# Side-chain swaps in an antibody against an EthD domain

The target is an EthD domain-containing protein from the leotiomyceta fungi, and the sequence used here may cover just one domain of it.

Target sequence: MATVILQYPVGHDFDIEYYVKTHLPIADKVWGPEGLKSWEVIKLGGESPYQIYTVLKWESAAAFQKAAVSEGAKVVQDDVKNFTTAAPVLVFGEAVGAS

The binder is an antibody Fv, starting from these chains: VH: EVQLVESGGGLVKPGGSLRLSCAASGFTFSDYMMHWVRQTPEKRLEWVATIWPGGDDKYFPDSVKGRFTISRDNAKNSLYLQMNSLRAEDTAVYYCARSKLTETTGTYIGMDVWGQGTTVTVSS VL: DIVMTQTPLSLSVTPGQPASISCKSSQRLLSLFGTTFLNWYLQKPGQSPQLLIYYASNRASGVPDRFSGSGSGTDFTLKISRVEAEDVGVYYCMQSVRIKKTFGGGTKVEIK

The predicted pose of the binder on its target:
Amino acid sequence: MATVILQYPVGHDFDIEYYVKTHLPIADKVWGPEGLKSWEVIKLGGESPYQIYTVLKWESAAAFQKAAVSEGAKVVQDDVKNFTTAAPVLVFGEAVGAS
Amino acid sequence: EVQLVESGGGLVKPGGSLRLSCAASGFTFSDYMMHWVRQTPEKRLEWVATIWPGGDDKYFPDSVKGRFTISRDNAKNSLYLQMNSLRAEDTAVYYCARSKLTETTGTYIGMDVWGQGTTVTVSS
Amino acid sequence: DIVMTQTPLSLSVTPGQPASISCKSSQRLLSLFGTTFLNWYLQKPGQSPQLLIYYASNRASGVPDRFSGSGSGTDFTLKISRVEAEDVGVYYCMQSVRIKKTFGGGTKVEIK
């Protein structure tokens, strides 16, 4: 199980309702067959340099790496203009503990 | 020292076959995405094939799809290119290359280590 | 397919002078993850290509700081602040935003 976190910086408009109701369902449709297992969107508090975290759980690091360069990634990328002008900062990790 | 060493190039007639090899050393070969890239006599670089670390996911441009096969033997730290139905336009220096994994994004970047190349000439 | 166009085709540079190479892509190279998948390679005479720049602006390990990459979207530039004799060769840009990789046509750099 691999975790990808998209960190959207403050200082940009961000349409959270569109993102959750429309954009993430597009990404799920495109990447569900490629190994995307779940997504979670977190709205961050006021002193953070980021306004939104999106946590994506992938079946493996390899699944994410393939999806990132797939033709389907273009469909997801082309939809970004509909909710934000921000470019996310991506971090990658693996869970080392959970309850 | 990280090294990639190609072999198996030579002169072959159109319609013929050739198998290229790439021996890897100095790194954990099984962790890396591997590629074949060729350089034409005009010095153009053309991507030819990619194989994921697990060995089952393989990708080719339309120009060689169906004629070329890429494979790897992770136990022998070796990468292979089987070239069938060769054409004059396949004449090139063939390089093997690996893709570097970035720790921050968990994604592969371009090709950080290249071999010395092996020359394939397809001529009547 | 993403077409990569390099200019100029060749440069002749006096040692110690700056050089600038342009690469234009037919599509944006920015991924939805905020990463620009544009690489620069140098092929010195008689050698294989070596990676200089990844992610448009990051120098690869061991690359001197006189090399810098810049640009975003579709327009990218490699600059050499002071060209040295060892910088002679052919420079290629490459996109890796997708699995199908494409290279620019190359820019030959020579010393006057």

The site on the target brings together helix residues, including Trp31, Phe64, Gln65, Lys66, Val69, Lys74 and Gln77, and strand residues, including Leu6, Leu90 and Phe92. Binder residues are labelled VH or VL and numbered sequentially along each chain.

All structures and effects described here are computed, and none has been measured. Each variant is compared with the working design, meaning the best one so far, and a swap is carried forward only if it improves on that design.

## VH Y108S

The Y108S mutation is predicted to compromise affinity for the target. VH Tyr108, in CDR-H3, rests against target Gln65, whereas the serine variant has no reliably modelled pose. Losing the ring probably removes useful packing surface. Tyrosine stays.

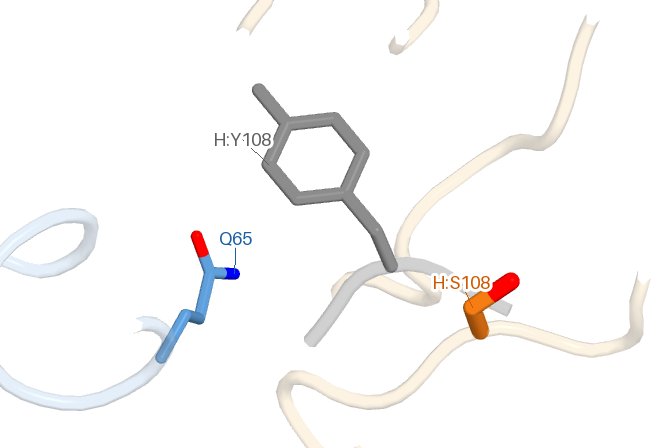
VH Y108S beside target Gln65, with the old side chain in gray, the new one in orange and the target in blue. Throughout, dashed lines are the polar contacts of just the one model drawn; the description keeps to bonds found in a majority of the models.

## VH G106Y

No effect on affinity is expected from G106Y. The backbone at this CDR-H3 position hydrogen-bonds to target Gln65 with either residue. Tyrosine adds contact with target Phe92, but VH Thr105, Thr107 and Tyr108 lose their packing against target Leu90, Phe64 and Gln65, respectively. Gain and losses may cancel, and glycine is kept.

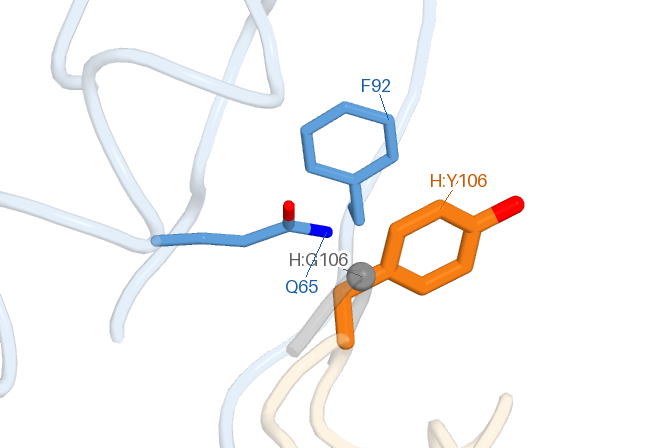
VH G106Y with target Gln65 and Phe92.

## VL F33L

What F33L does, in the prediction, is reduce binding. VL Phe33, in CDR-L1, sits in a hydrophobic pocket formed by target Leu6, Trp31, Phe64, Ala68 and Leu90. The leucine variant cannot be placed with confidence, so poorer filling of the pocket is only an inference. The swap is dropped.

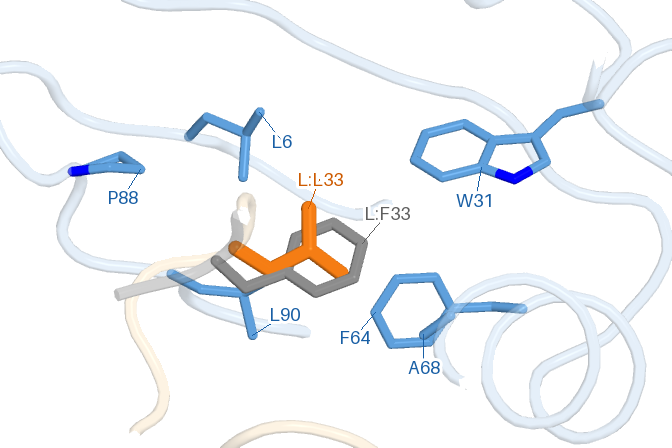
VL F33L among target Leu6, Trp31, Phe64, Ala68, Pro88 and Leu90.

## VL L32V

With L32V, predicted binding comes out much stronger than for the working design. Both side chains at this CDR-L1 position lie against target Trp31, Val76 and Gln77, so the contacts alone do not explain the gain. The shorter valine may simply fit with less strain. This variant becomes the working design.

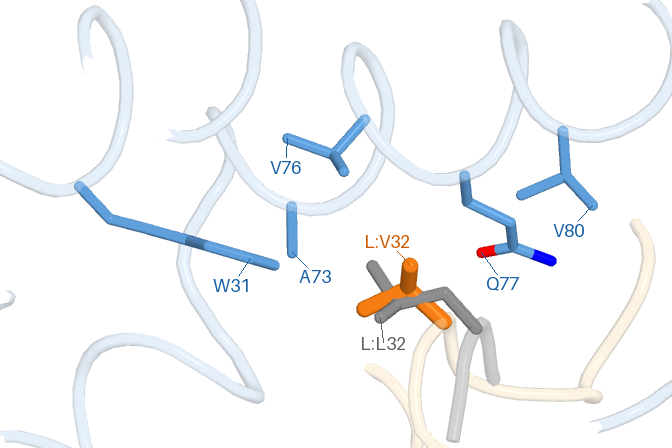
VL L32V with target Trp31, Ala73, Val76, Gln77 and Val80.

## VH T102D

The expected consequence of T102D is preserved binding. Neither threonine nor aspartate makes a lasting contact with the target from this CDR-H3 position, which probably explains why a new charge is tolerated. Belonging to a CDR does not by itself put a residue in the interface. Threonine remains.

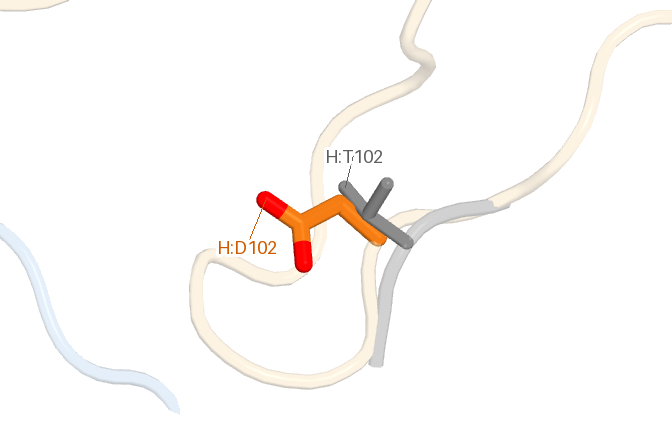
VH T102D, with no target residue near enough to be drawn.

## VL F33Y

Carrying F33Y, the modelled complex appears less stable than that of the working design. VL Phe33 now reaches target Val4 as well as Leu6, Trp31, Phe64, Ala68 and Leu90, and tyrosine meets the same residues. The likely cost is burial of its hydroxyl, which would give up water for largely nonpolar surroundings. Phenylalanine stays.

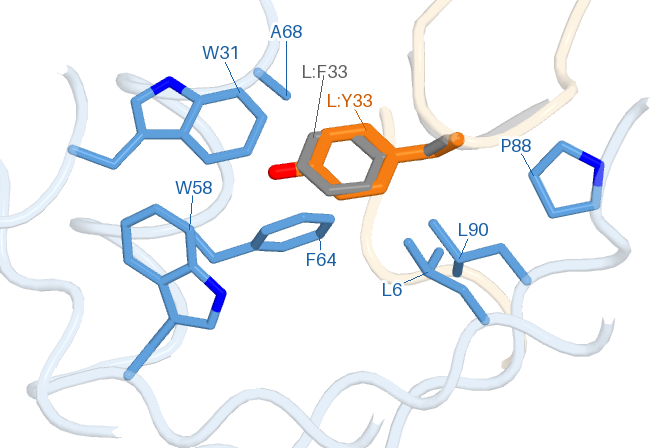
VL F33Y among target Leu6, Trp31, Trp58, Phe64, Ala68, Pro88 and Leu90.

## VH D57E

The D57E mutation is predicted to leave affinity intact. VH Asp57, in CDR-H2, lies against target Lys66 and forms a salt bridge with it, and glutamate does both too. Elsewhere, VL Val32 gains a backbone hydrogen bond to target Gln77. The charge pair seems to tolerate a longer acid, but without an improvement aspartate is kept.

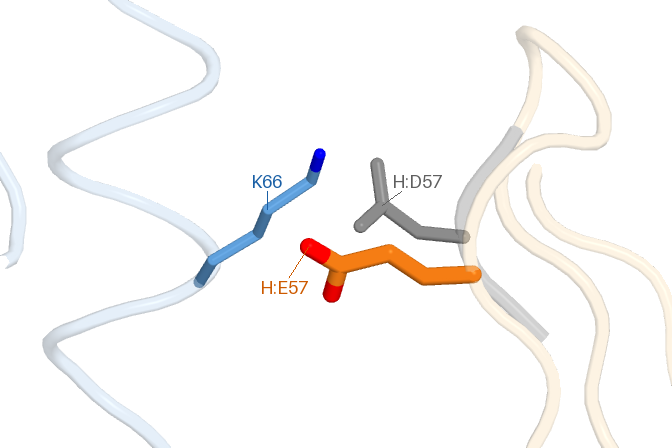
VH D57E beside target Lys66.

## VL S31Y

The predicted effect of S31Y on affinity is strongly detrimental. VL Ser31, in CDR-L1, only grazes target Gln77. Tyrosine reaches target Ala68, while packing is lost between VH Tyr108 and target Gln65 and between VL Ile99 and target Val69. The bulky ring may shift the way both chains sit on the target. Serine is retained.

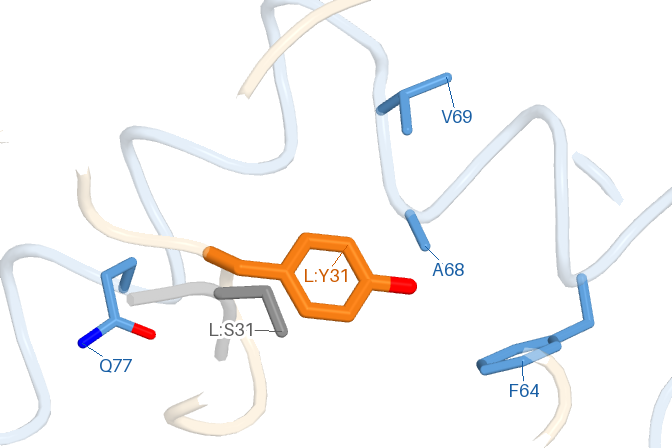
VL S31Y with target Phe64, Ala68, Val69 and Gln77.

## VH L101N

What L101N does, basically, is sharply reduce predicted binding. In the working design, VH Leu101 of CDR-H3 leans on target Gln65, and with asparagine no dependable pose emerges. The two side chains are similar in size, which suggests that leucine's nonpolar character matters, either for that contact or for the shape of the loop. Leucine stays.

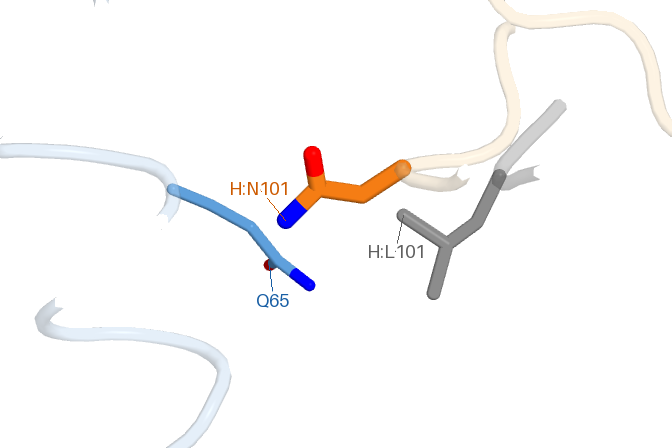
VH L101N near target Gln65, with the variant laid onto the earlier design's pose.

## VH D57Y

With D57Y, computed binding comes out far weaker than for the working design. Tyrosine has no negative charge to replace aspartate's salt bridge with target Lys66, and the variant's placement is uncertain. Since glutamate is tolerated here, loss of charge is a plausible cause, although the ring's bulk could contribute. Aspartate remains.

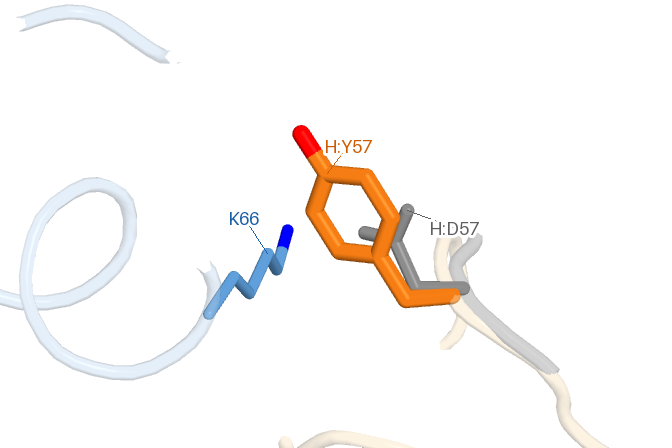
VH D57Y near target Lys66, with the variant laid onto the earlier design's pose.

## VL R98G

The predicted consequence of R98G is greatly weakened binding. VL Arg98, in CDR-L3, lies along target Lys74, whereas glycine only brushes target Val69. Removing a positive charge near a lysine might look helpful, but arginine's long side chain apparently supplies worthwhile packing. Glycine may also loosen the loop. Arginine is kept.

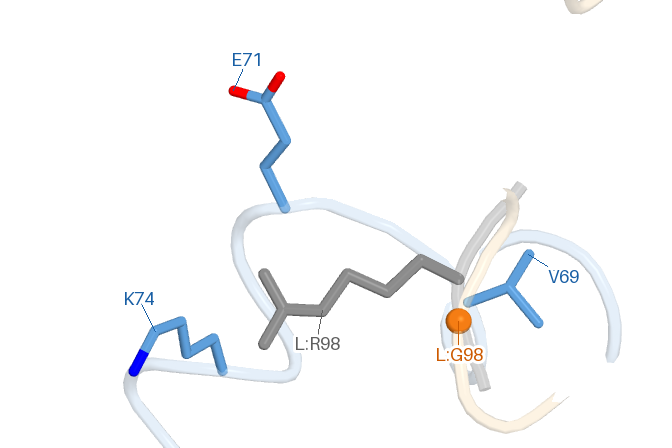
VL R98G with target Val69, Glu71 and Lys74.

## VL V32I

Carrying V32I, the complex is predicted to be less stable than that of the working design. Isoleucine keeps valine's contacts with target Trp31, Val76 and Gln77 and also reaches Val80. Its backbone gains a hydrogen bond to target Gln77, while VL Leu30 loses its own. Both leucine and isoleucine fare worse than valine, which suggests that room is limited here. Valine stays.

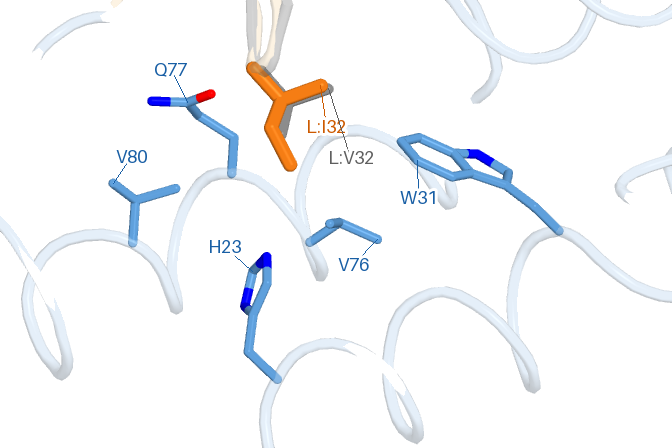
VL V32I with target His23, Trp31, Val76, Gln77 and Val80.

## VH T107D

The T107D mutation severely compromises predicted affinity. VH Thr107, in CDR-H3, sits against target Phe64, and the aspartate variant yields no trustworthy pose. A carboxylate is costly to strip of water, and a hydrophobic neighbour probably offers little in return. The working design is unchanged.

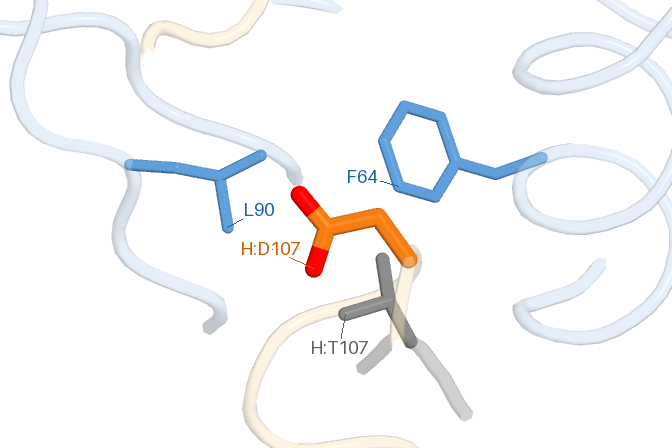
VH T107D near target Phe64 and Leu90.

## VL F33L alongside VL Val32

The expected effect of F33L on affinity, now with valine next door, is strongly detrimental. Leucine keeps the contacts with target Phe64, Ala68 and Leu90 but loses those that phenylalanine makes with Val4, Leu6 and Trp31. The swap is unfavorable in both backgrounds, which suggests that the full ring is needed to span the pocket. Phenylalanine is retained.

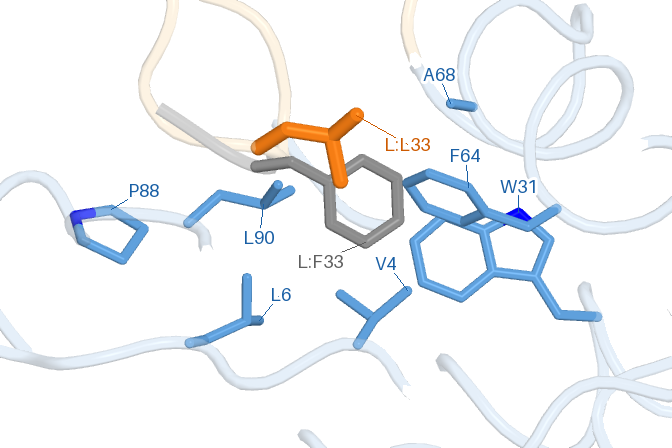
VL F33L among target Val4, Leu6, Trp31, Phe64, Ala68, Pro88 and Leu90.

## VH T107L

What T107L does is boost predicted binding. Where threonine contacts target Phe64, leucine extends across Phe64, Gln65 and Leu90. Leucine ranks above threonine and aspartate well below it, an order consistent with a patch that favors nonpolar surface. VH Leu107 joins VL Val32 in the working design.

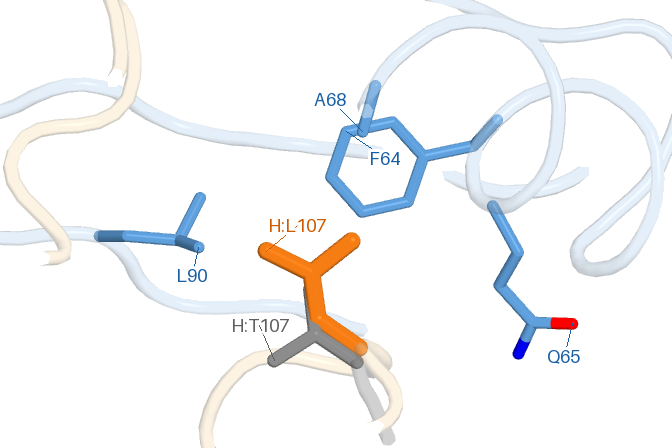
VH T107L with target Phe64, Gln65, Ala68 and Leu90.

## VL G34K

With G34K, modelled binding comes out much weaker than for the working design. VL Gly34, in CDR-L1, makes only glancing contact with target Pro88. Lysine hydrogen-bonds to the backbone of target Thr85 and Ala86 and lies against Ala86, Ala87 and Pro88, while VL Arg98 loses its packing with target Lys74.

New contacts do not guarantee a better design. The lost packing may outweigh them, or the loop may need a backbone shape that glycine adopts more easily. Glycine stays.

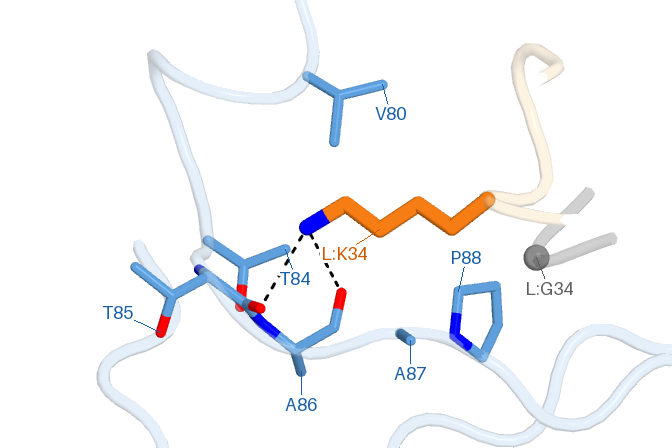
VL G34K with target Val80, Thr84, Thr85, Ala86, Ala87 and Pro88.

## VL T35I

The computed consequence of T35I is strengthened binding. VL Thr35, in CDR-L1, hardly reaches target Leu90, whereas isoleucine settles against it. Isoleucine keeps threonine's branched shape but replaces the hydroxyl with an ethyl group, which probably suits this nonpolar neighbour better. The swap enters the working design.

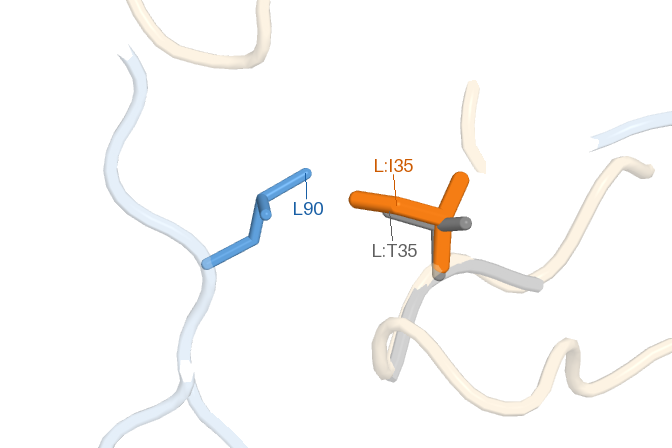
VL T35I beside target Leu90.

## VL S96R

Carrying S96R, the modelled complex appears less stable than that of the working design. Serine and arginine at this CDR-L3 position both just skim target Val69, so the contacts offer no explanation for the decline. Serine is kept.

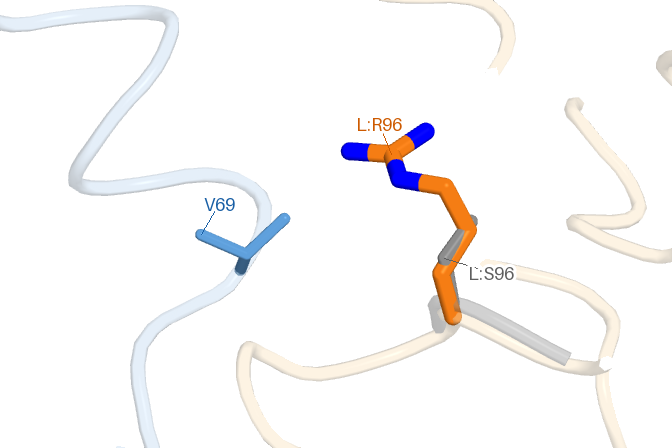
VL S96R near target Val69.

## The best design overall

The top-ranked design carries VL L32V, VH T107L and VL T35I. It is predicted to bind far more strongly than the starting design, and its interface is modelled with confidence.

Final sequences: VH: EVQLVESGGGLVKPGGSLRLSCAASGFTFSDYMMHWVRQTPEKRLEWVATIWPGGDDKYFPDSVKGRFTISRDNAKNSLYLQMNSLRAEDTAVYYCARSKLTETTGLYIGMDVWGQGTTVTVSS VL: DIVMTQTPLSLSVTPGQPASISCKSSQRLLSVFGITFLNWYLQKPGQSPQLLIYYASNRASGVPDRFSGSGSGTDFTLKISRVEAEDVGVYYCMQSVRIKKTFGGGTKVEIK

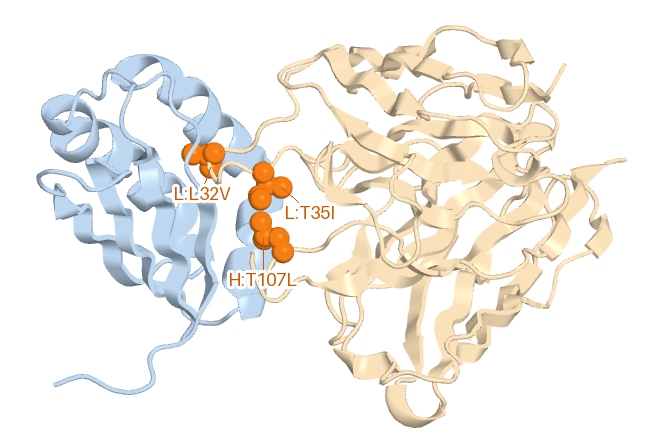
The whole final complex, with the target in pale blue, the binder in pale orange and the side chains that differ from the start as orange spheres.

## What this target wants from a binder

The predictions favor closely fitted nonpolar side chains on the target's hydrophobic patch. VL Phe33 occupies the pocket of target Val4, Leu6, Trp31, Phe64, Ala68 and Leu90, where it is preferred to leucine or tyrosine. VL position 32 does best with a compact valine against target Trp31, Val76 and Gln77. Larger nonpolar residues improve on threonine nearby, with VL Ile35 on target Leu90 and VH Leu107 on target Phe64 and Gln65.

Around this core, the predictions favor an acid at VH position 57 to pair with target Lys66, VH Leu101 and Tyr108 against target Gln65, and VL Arg98 along target Glu71 and Lys74. The final model also places VH Trp52 on target Gln65 and Lys66, VH Thr105 on target Leu90, and VL Ile99 on target Val69, although no variant tests these positions. Backbone hydrogen bonds link VH Gly106, VL Val32 and VL Ile99 to target Gln65, Gln77 and Val69, respectively.

The predictions disfavor an acid at VH position 107, tyrosine in place of the acid at VH position 57, and smaller or more polar replacements for the packing residues VH Leu101, VH Tyr108 and VL Arg98. They also favor leaving VL Ser31, Gly34 and Ser96 small, since the large side chain tried at each lowers predicted binding even where it makes new contacts.